# A nanobody against UPF0225 protein SAMN02800691_2020

The surface covered by this nanobody combined strands, a helix and neighbouring loops of UPF0225 protein SAMN02800691_2020, from Pseudomonadota. It presented aromatic and methionine side chains interspersed with charged ones. All structures and binding outcomes here were computed rather than measured.

Target: MAGITAHPCACGSGATYTACCGRWHAGTPAPSAEALMRSRYSAYVLGLEDYLLATWHPSTRPASLGLATQSPKPTWLGLSVKSHENPTVDTAIVEFVARLRMGGGSAERMHEVSRFVREDGRWYYVDGDVS

Starting nanobody: EVQLVESGGGLVQAGGSLRLSCAASGSIAPAFQAGWYRQAPGKQRVVVASILIDGKTDYSNSVKGRFTISRDNAKNTVYLQMNSLKPEDTAVYYCWLLKAGLVFYWGQGTQVTVSS

Folding the sequences together gives this model.
Amino acid sequence: MAGITAHPCACGSGATYTACCGRWHAGTPAPSAEALMRSRYSAYVLGLEDYLLATWHPSTRPASLGLATQSPKPTWLGLSVKSHENPTVDTAIVEFVARLRMGGGSAERMHEVSRFVREDGRWYYVDGDVS
Amino acid sequence: EVQLVESGGGLVQAGGSLRLSCAASGSIAPAFQAGWYRQAPGKQRVVVASILIDGKTDYSNSVKGRFTISRDNAKNTVYLQMNSLKPEDTAVYYCWLLKAGLVFYWGQGTQVTVSS
Repeated sequence: MAGITAHPCACGSGATYTACCGRWHAGTPAPSAEALMRSRYSAYVLGLEDYLLATWHPSTRPASLGLATQSPKPTWLGLSVKSHENPTVDTAIVEFVARLRMGGGSAERMHEVSRFVREDGRWYYVDGDVS
Repeated sequence: EVQLVESGGGLVQAGGSLRLSCAASGSIAPAFQAGWYRQAPGKQRVVVASILIDGKTDYSNSVKGRFTISRDNAKNTVYLQMNSLKPEDTAVYYCWLLKAGLVFYWGQGTQVTVSS
């Protein structure tokens, strides 16, 4: 399966998938909340529901996302990380804009300020404010 | 998990009006961005209208001035008021929601048929 391993990572980091989000999808803990957030975006692009649920903090984790049964699937158009800060060593805030198209026509845009926590050496997405 | 149920579709004569509703089974309070798409037979599903969490709206050129999207957070409902309907508006209309964490949902669709 050489095709996706040679392609630029969907998260927009500039690296190939295998050198970027593919590492975290394969099981190595993401080294930062920003890396986790990028890997979660790529997981949406690839339909990796188990990865998304596993990296969601248990307090806010949905029971399922239904990614396999969605139709039509969105076209993900890009991710822009706007800021990243660590209020503490085990908490982080990542601001991003994601663009997607739901069917034909104009792109939709989502701006989110997301909160992350690190527990037992692993970062988790908690929740965020959408604007 | 949020489920979306559209209603308010049906058969209407050209020039008439319909109001579509999209009821969510869970809270859609301020974290949601919502919209309406439509799919005519043999065509792609295309955007009709969207409403952002801050209340800003956007419309496709084909419906500007005729359609109005709105939301009622207390009722967990998104609306599409459709006035001055044309046969070209005939389609299945789908609502969608996008919430924090990039989670999105589609409704099952409601048929709108505009007869000349």

Numbering is sequential along each chain and follows no antibody scheme. Initially, the binder made contact mainly through CDR3 and its framework.

## 1. Glycine 101 to serine

In CDR3, the backbone of Gly101 hydrogen-bonded to target Tyr44, Glu112 and Tyr125. Between the starting design and the serine variant, the better predicted binder was the starting design. Serine gained a hydrogen bond to target Arg40, but the Tyr125 bond and two framework hydrogen bonds disappeared, suggesting a wider disturbance.

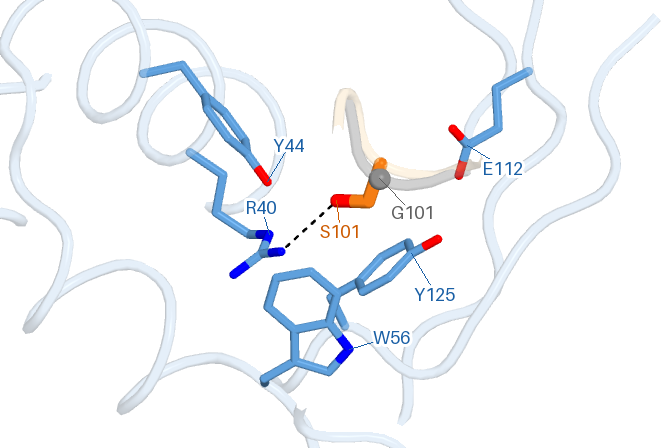
Glycine 101 (gray) to serine (orange), with target Arg40, Tyr44, Trp56, Glu112 and Tyr125 in blue. Each close-up shows one of several predicted models, with close polar atoms joined by dashes; the description keeps to bonds found in a majority of the models.

## 2. Glycine 101 to arginine

Arginine replaced the same backbone-bonded glycine. The predicted effect on binding, judged against the running best, was a large reduction. The arginine could not be placed reliably, so no contacts explained the loss.

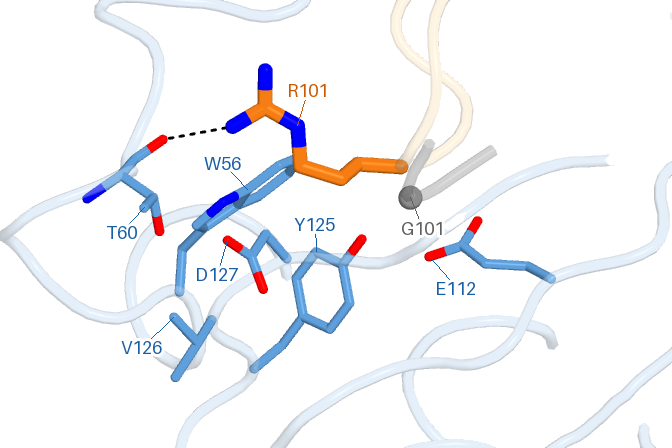
Glycine 101 to arginine, near target Trp56, Glu112 and Tyr125.

## 3. Leucine 102 to phenylalanine

Binder Leu102, in CDR3, lay among target Tyr41, Tyr44, Trp76, Phe96 and Met110. With phenylalanine swapped in, the nanobody ended up a stronger predicted binder and became the running best. The ring kept those neighbours and reached target Ala98, probably filling this aromatic pocket better. Elsewhere, binder Phe32 settled against target Glu108, Arg109 and Met110, while several framework hydrogen bonds were lost.

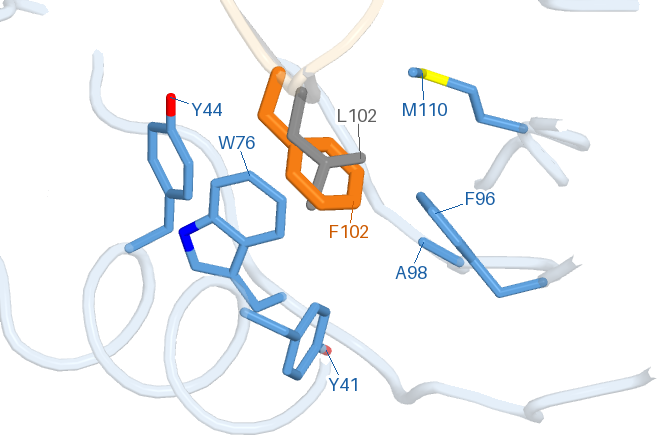
Leucine 102 to phenylalanine, among target Tyr41, Tyr44, Trp76 and Phe96.

## 4. Proline 30 to aspartate

In CDR1, Pro30 only grazed target Val130. With aspartate there, the running best was predicted to be outperformed, and Asp30 was carried forward alongside Phe102. Aspartate was equally peripheral, and although binder Val47 now met target Met102, the contacts offered no clear explanation.

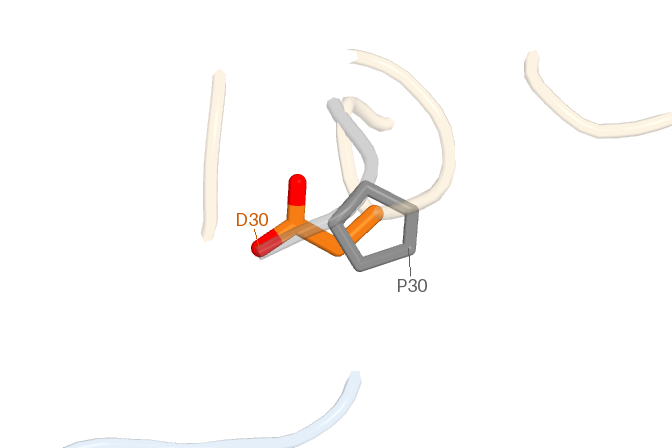
Proline 30 to aspartate, with no target residue near enough to draw.

## 5. Phenylalanine 102 to isoleucine

Binder Phe102 occupied the aromatic pocket. Of the running best and the isoleucine variant, the running best was expected to bind better. Isoleucine added a backbone hydrogen bond to target Tyr44 but lost Tyr41, Phe96 and Ala98, apparently lacking the ring's reach.

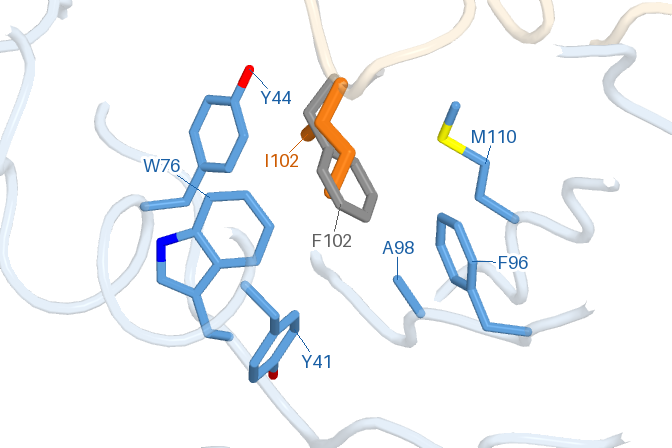
Phenylalanine 102 to isoleucine, among target Tyr41, Tyr44, Phe96 and Ala98.

## 6. Glutamine 33 to methionine

In the running best, Gln33 of CDR1 merely brushed target Met102 and Glu108. The computed effect of methionine on binding was neutral, so glutamine stayed. Methionine rested against target Glu108, a charged partner that presumably offered little hydrophobic reward.

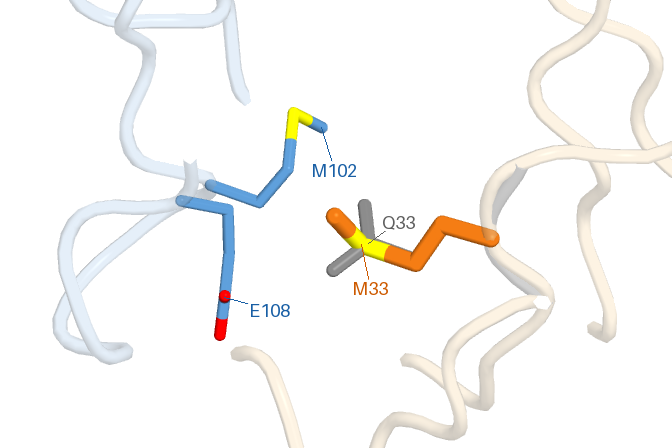
Glutamine 33 to methionine, beside target Met102 and Glu108.

## 7. Leucine 98 to arginine

Leu98 of CDR3 leaned on target Met110. Swapping in arginine left a much weaker predicted binder. Arginine formed a salt bridge with target Glu108 but left Met110, while binder Phe32 and Leu52 lost contact with Glu108, and binder Trp96 with target Met102. The charge pair seemingly could not repay the lost packing.

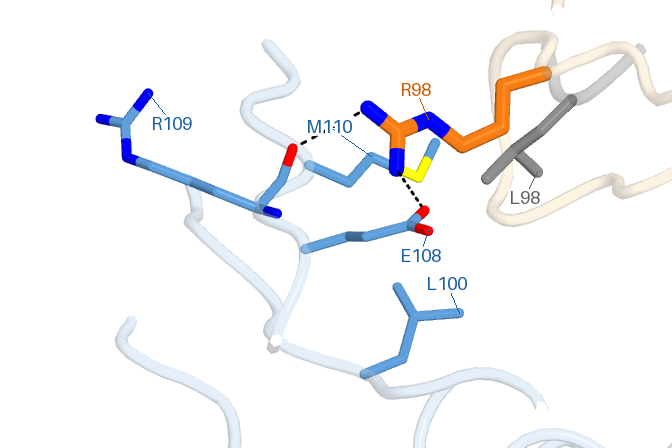
Leucine 98 to arginine, near target Glu108 and Met110.

## 8. Phenylalanine 104 to tryptophan

Phe104 of CDR3 touched target Pro74 and Met102. With tryptophan, the running best was matched in predicted binding, and phenylalanine was retained. The larger ring also reached target Gln70 and Leu100, suggesting spare room that brought no benefit when filled.

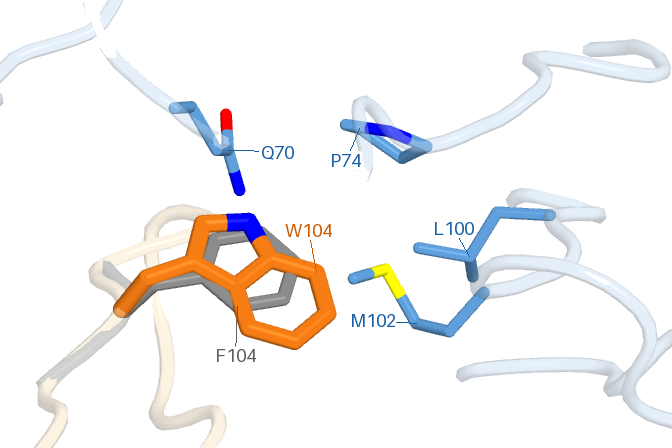
Phenylalanine 104 to tryptophan, beside target Gln70, Pro74, Leu100 and Met102.

## 9. Phenylalanine 32 to tyrosine

Phe32 of CDR1 lay across target Glu108, Arg109, Met110, Val130 and Ser131. Between this design and the running best, the running best was by far the better predicted binder. Tyrosine hydrogen-bonded to target Glu112 and touched His111, but left Glu108, Arg109 and Ser131. Accommodating the hydroxyl probably drew the ring out of a better position.

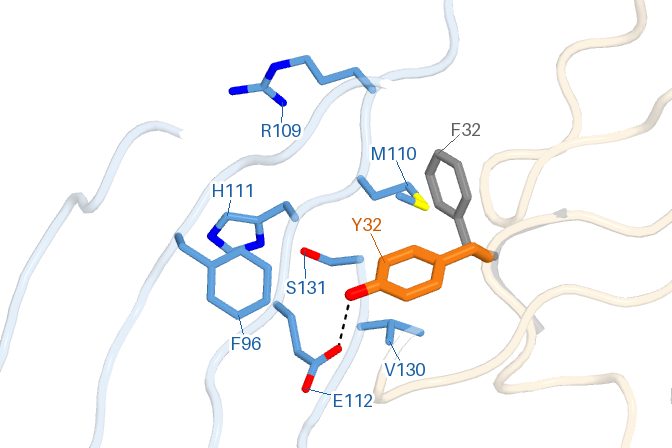
Phenylalanine 32 to tyrosine, near target Met110, His111, Glu112 and Val130.

## 10. Phenylalanine 102 to asparagine

Asparagine replaced the binder's ring in the aromatic pocket. Against the running best, the modelled effect was a large reduction in binding. Only target Tyr44 and Trp76 remained in contact with it, and a small polar amide likely left the hydrophobic pocket underfilled.

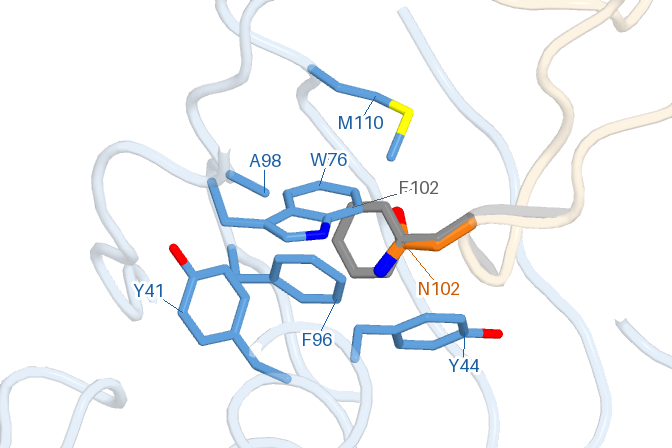
Phenylalanine 102 to asparagine, among target Tyr44, Trp76 and Phe96.

## 11. Valine 103 to alanine

Val103 of CDR3 rested on target Trp56. With alanine swapped in, the nanobody was predicted to bind much like the running best, which kept its valine. Alanine scarcely reached target Tyr44 and Trp56, implying that valine's packing contributed little.

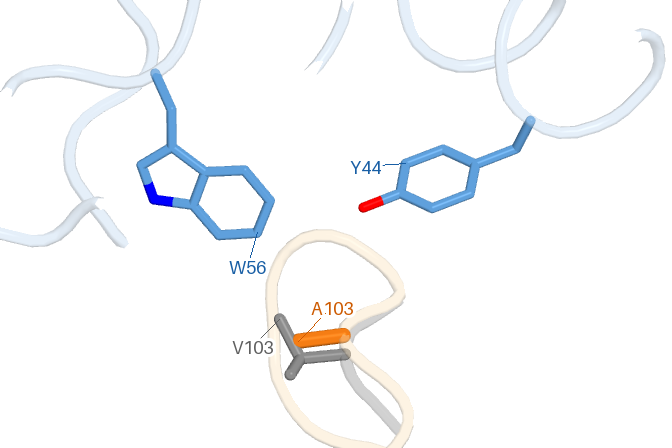
Valine 103 to alanine, beside target Tyr44 and Trp56.

## 12. Phenylalanine 102 to arginine

Binder Phe102, with its aromatic neighbours, was exchanged for arginine. After this substitution, the running best remained much the better predicted binder. Arginine still touched target Tyr44, Trp76, Phe96 and Met110, but missed Tyr41 and Ala98 and probably paid for burying a charge.

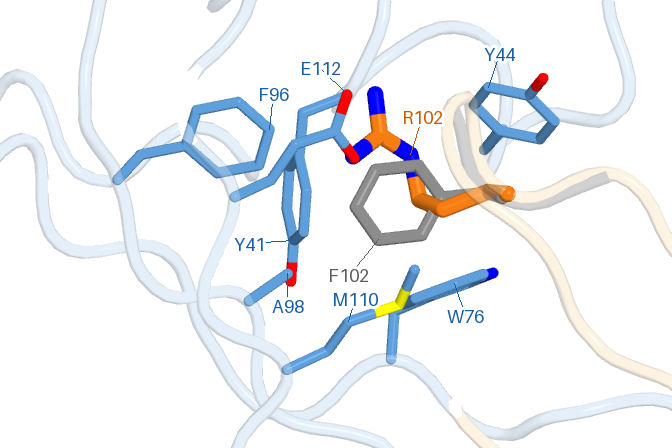
Phenylalanine 102 to arginine, among target Tyr44, Trp76, Phe96 and Met110.

## 13. Glycine 101 to tyrosine

Binder Gly101 still bonded to target Tyr44, Glu112 and Tyr125. Of the running best and the tyrosine variant, the better modelled binder was the running best. Tyrosine kept the first two bonds, added one to the backbone of target Met37, and packed widely, including against Arg40 and Phe96. Fitting the ring in may have cost more than these contacts returned.

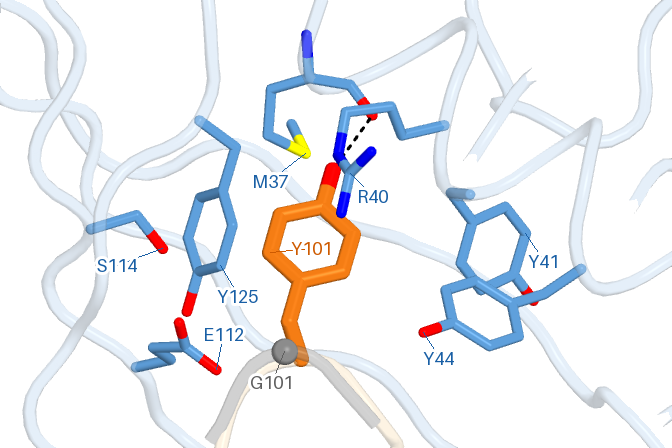
Glycine 101 to tyrosine, near target Met37, Arg40, Tyr44 and Glu112.

## 14. Glycine 101 to leucine

Leucine took the place of the same hydrogen-bonded glycine. Its expected effect, relative to the running best, was a large drop in binding. Of the backbone bonds, only that to target Glu112 survived. Leucine contacted target Trp76, Phe96 and Met110, while binder Phe102 lost Phe96, suggesting that the neighbours competed for one pocket.

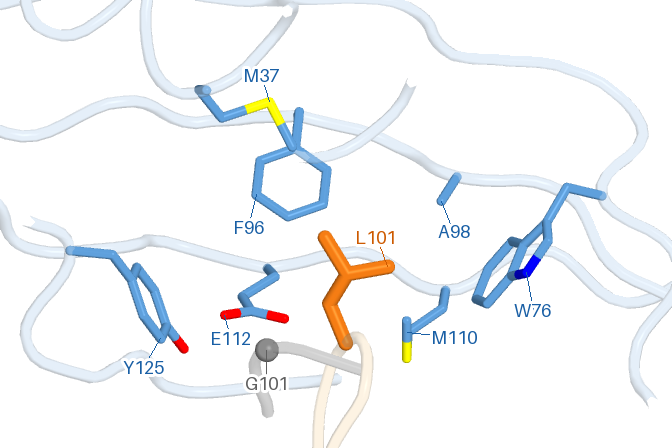
Glycine 101 to leucine, near target Trp76, Phe96 and Met110.

## 15. Valine 103 to glutamine

Binder Val103 had target Trp56 as its packing partner. Swapping in glutamine gave predicted binding on a par with the running best, so valine stayed. Glutamine also lay against Trp56, and its polarity appeared harmless there.

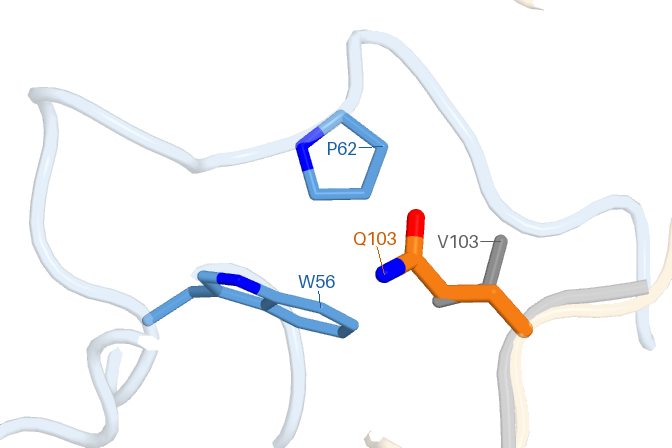
Valine 103 to glutamine, beside target Trp56 and Pro62.

## 16. Valine 103 to lysine

Lysine replaced the same valine beside target Trp56. With this substitution, the running best was matched in computed binding and stayed unchanged. Lysine lay against target Pro62 and Leu65 instead, consistent with a permissive position.

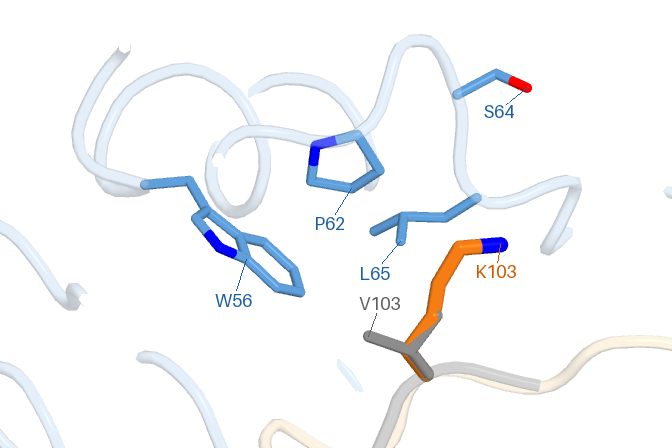
Valine 103 to lysine, near target Trp56, Pro62 and Leu65.

## 17. Glycine 101 to alanine

Alanine added a methyl group where the binder's backbone met target Tyr44, Glu112 and Tyr125. Of this variant and the running best, neither was the better predicted binder, and glycine stayed. Alanine kept the first two hydrogen bonds and touched target Trp56 and Tyr125. The Tyr125 bond thus seemed dispensable, and its loss alone could not explain serine's result.

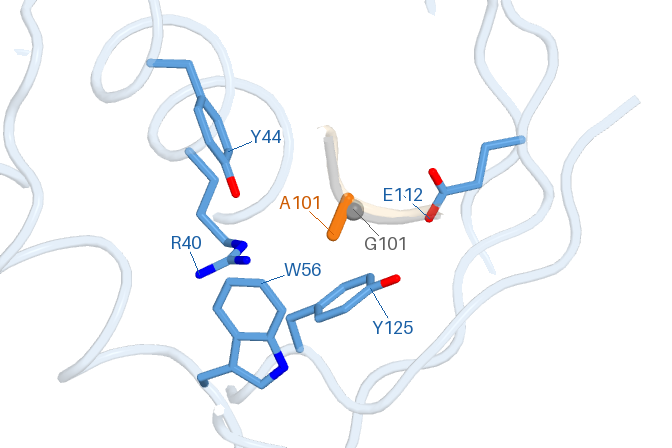
Glycine 101 to alanine, near target Tyr44, Trp56, Glu112 and Tyr125.

## 18. Phenylalanine 32 to aspartate

Binder Phe32 spanned target Glu108 to Met110, along with Val130 and Ser131. Judged against the running best, aspartate's predicted effect was a large reduction in binding. It retained only target Met110 and Val130, probably sacrificing packing while bringing negative charge near the target's glutamates.

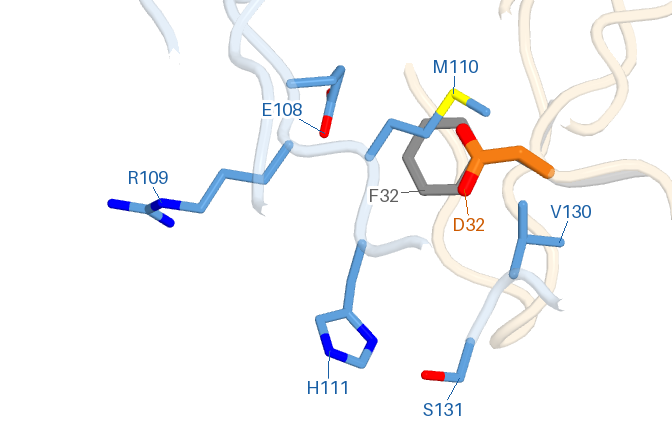
Phenylalanine 32 to aspartate, near target Glu108, Met110 and Val130.

## The overall best design

The best design combined leucine 102 to phenylalanine with proline 30 to aspartate. It was predicted to bind far better than the start, with a confidently modelled interface.

Sequence: EVQLVESGGGLVQAGGSLRLSCAASGSIADAFQAGWYRQAPGKQRVVVASILIDGKTDYSNSVKGRFTISRDNAKNTVYLQMNSLKPEDTAVYYCWLLKAGFVFYWGQGTQVTVSS

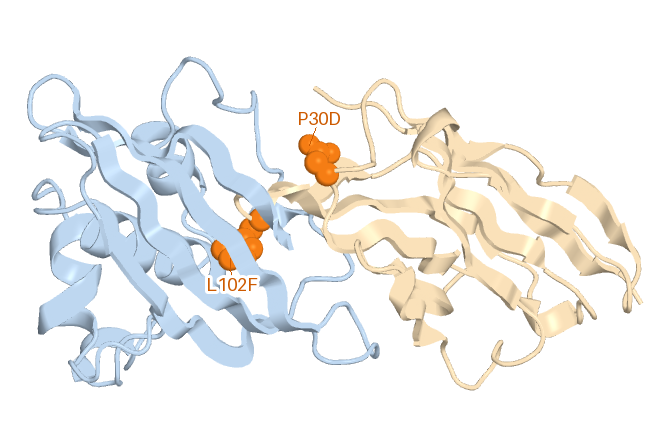
The whole complex, with the target pale blue, the binder pale orange, and the binder's Asp30 and Phe102 side chains as orange spheres.

## What this target wants

The predictions favoured phenylalanine at binder position 102 for the aromatic pocket, preceded by glycine or alanine with its backbone bonded to target Tyr44 and Glu112. They also favoured hydrophobic packing around target Met110 from binder Phe32 and Leu98, and, for unclear reasons, aspartate at 30. Binder position 103 accepted small, polar and positively charged residues, while 33 tolerated methionine and 104 tryptophan.

The substitutions to avoid, by these predictions, were side chains larger than alanine at 101, aliphatic or especially polar and charged ones at 102, arginine at 98, and tyrosine or aspartate at 32. New hydrogen bonds or salt bridges did not improve predicted binding when they came at the expense of existing packing.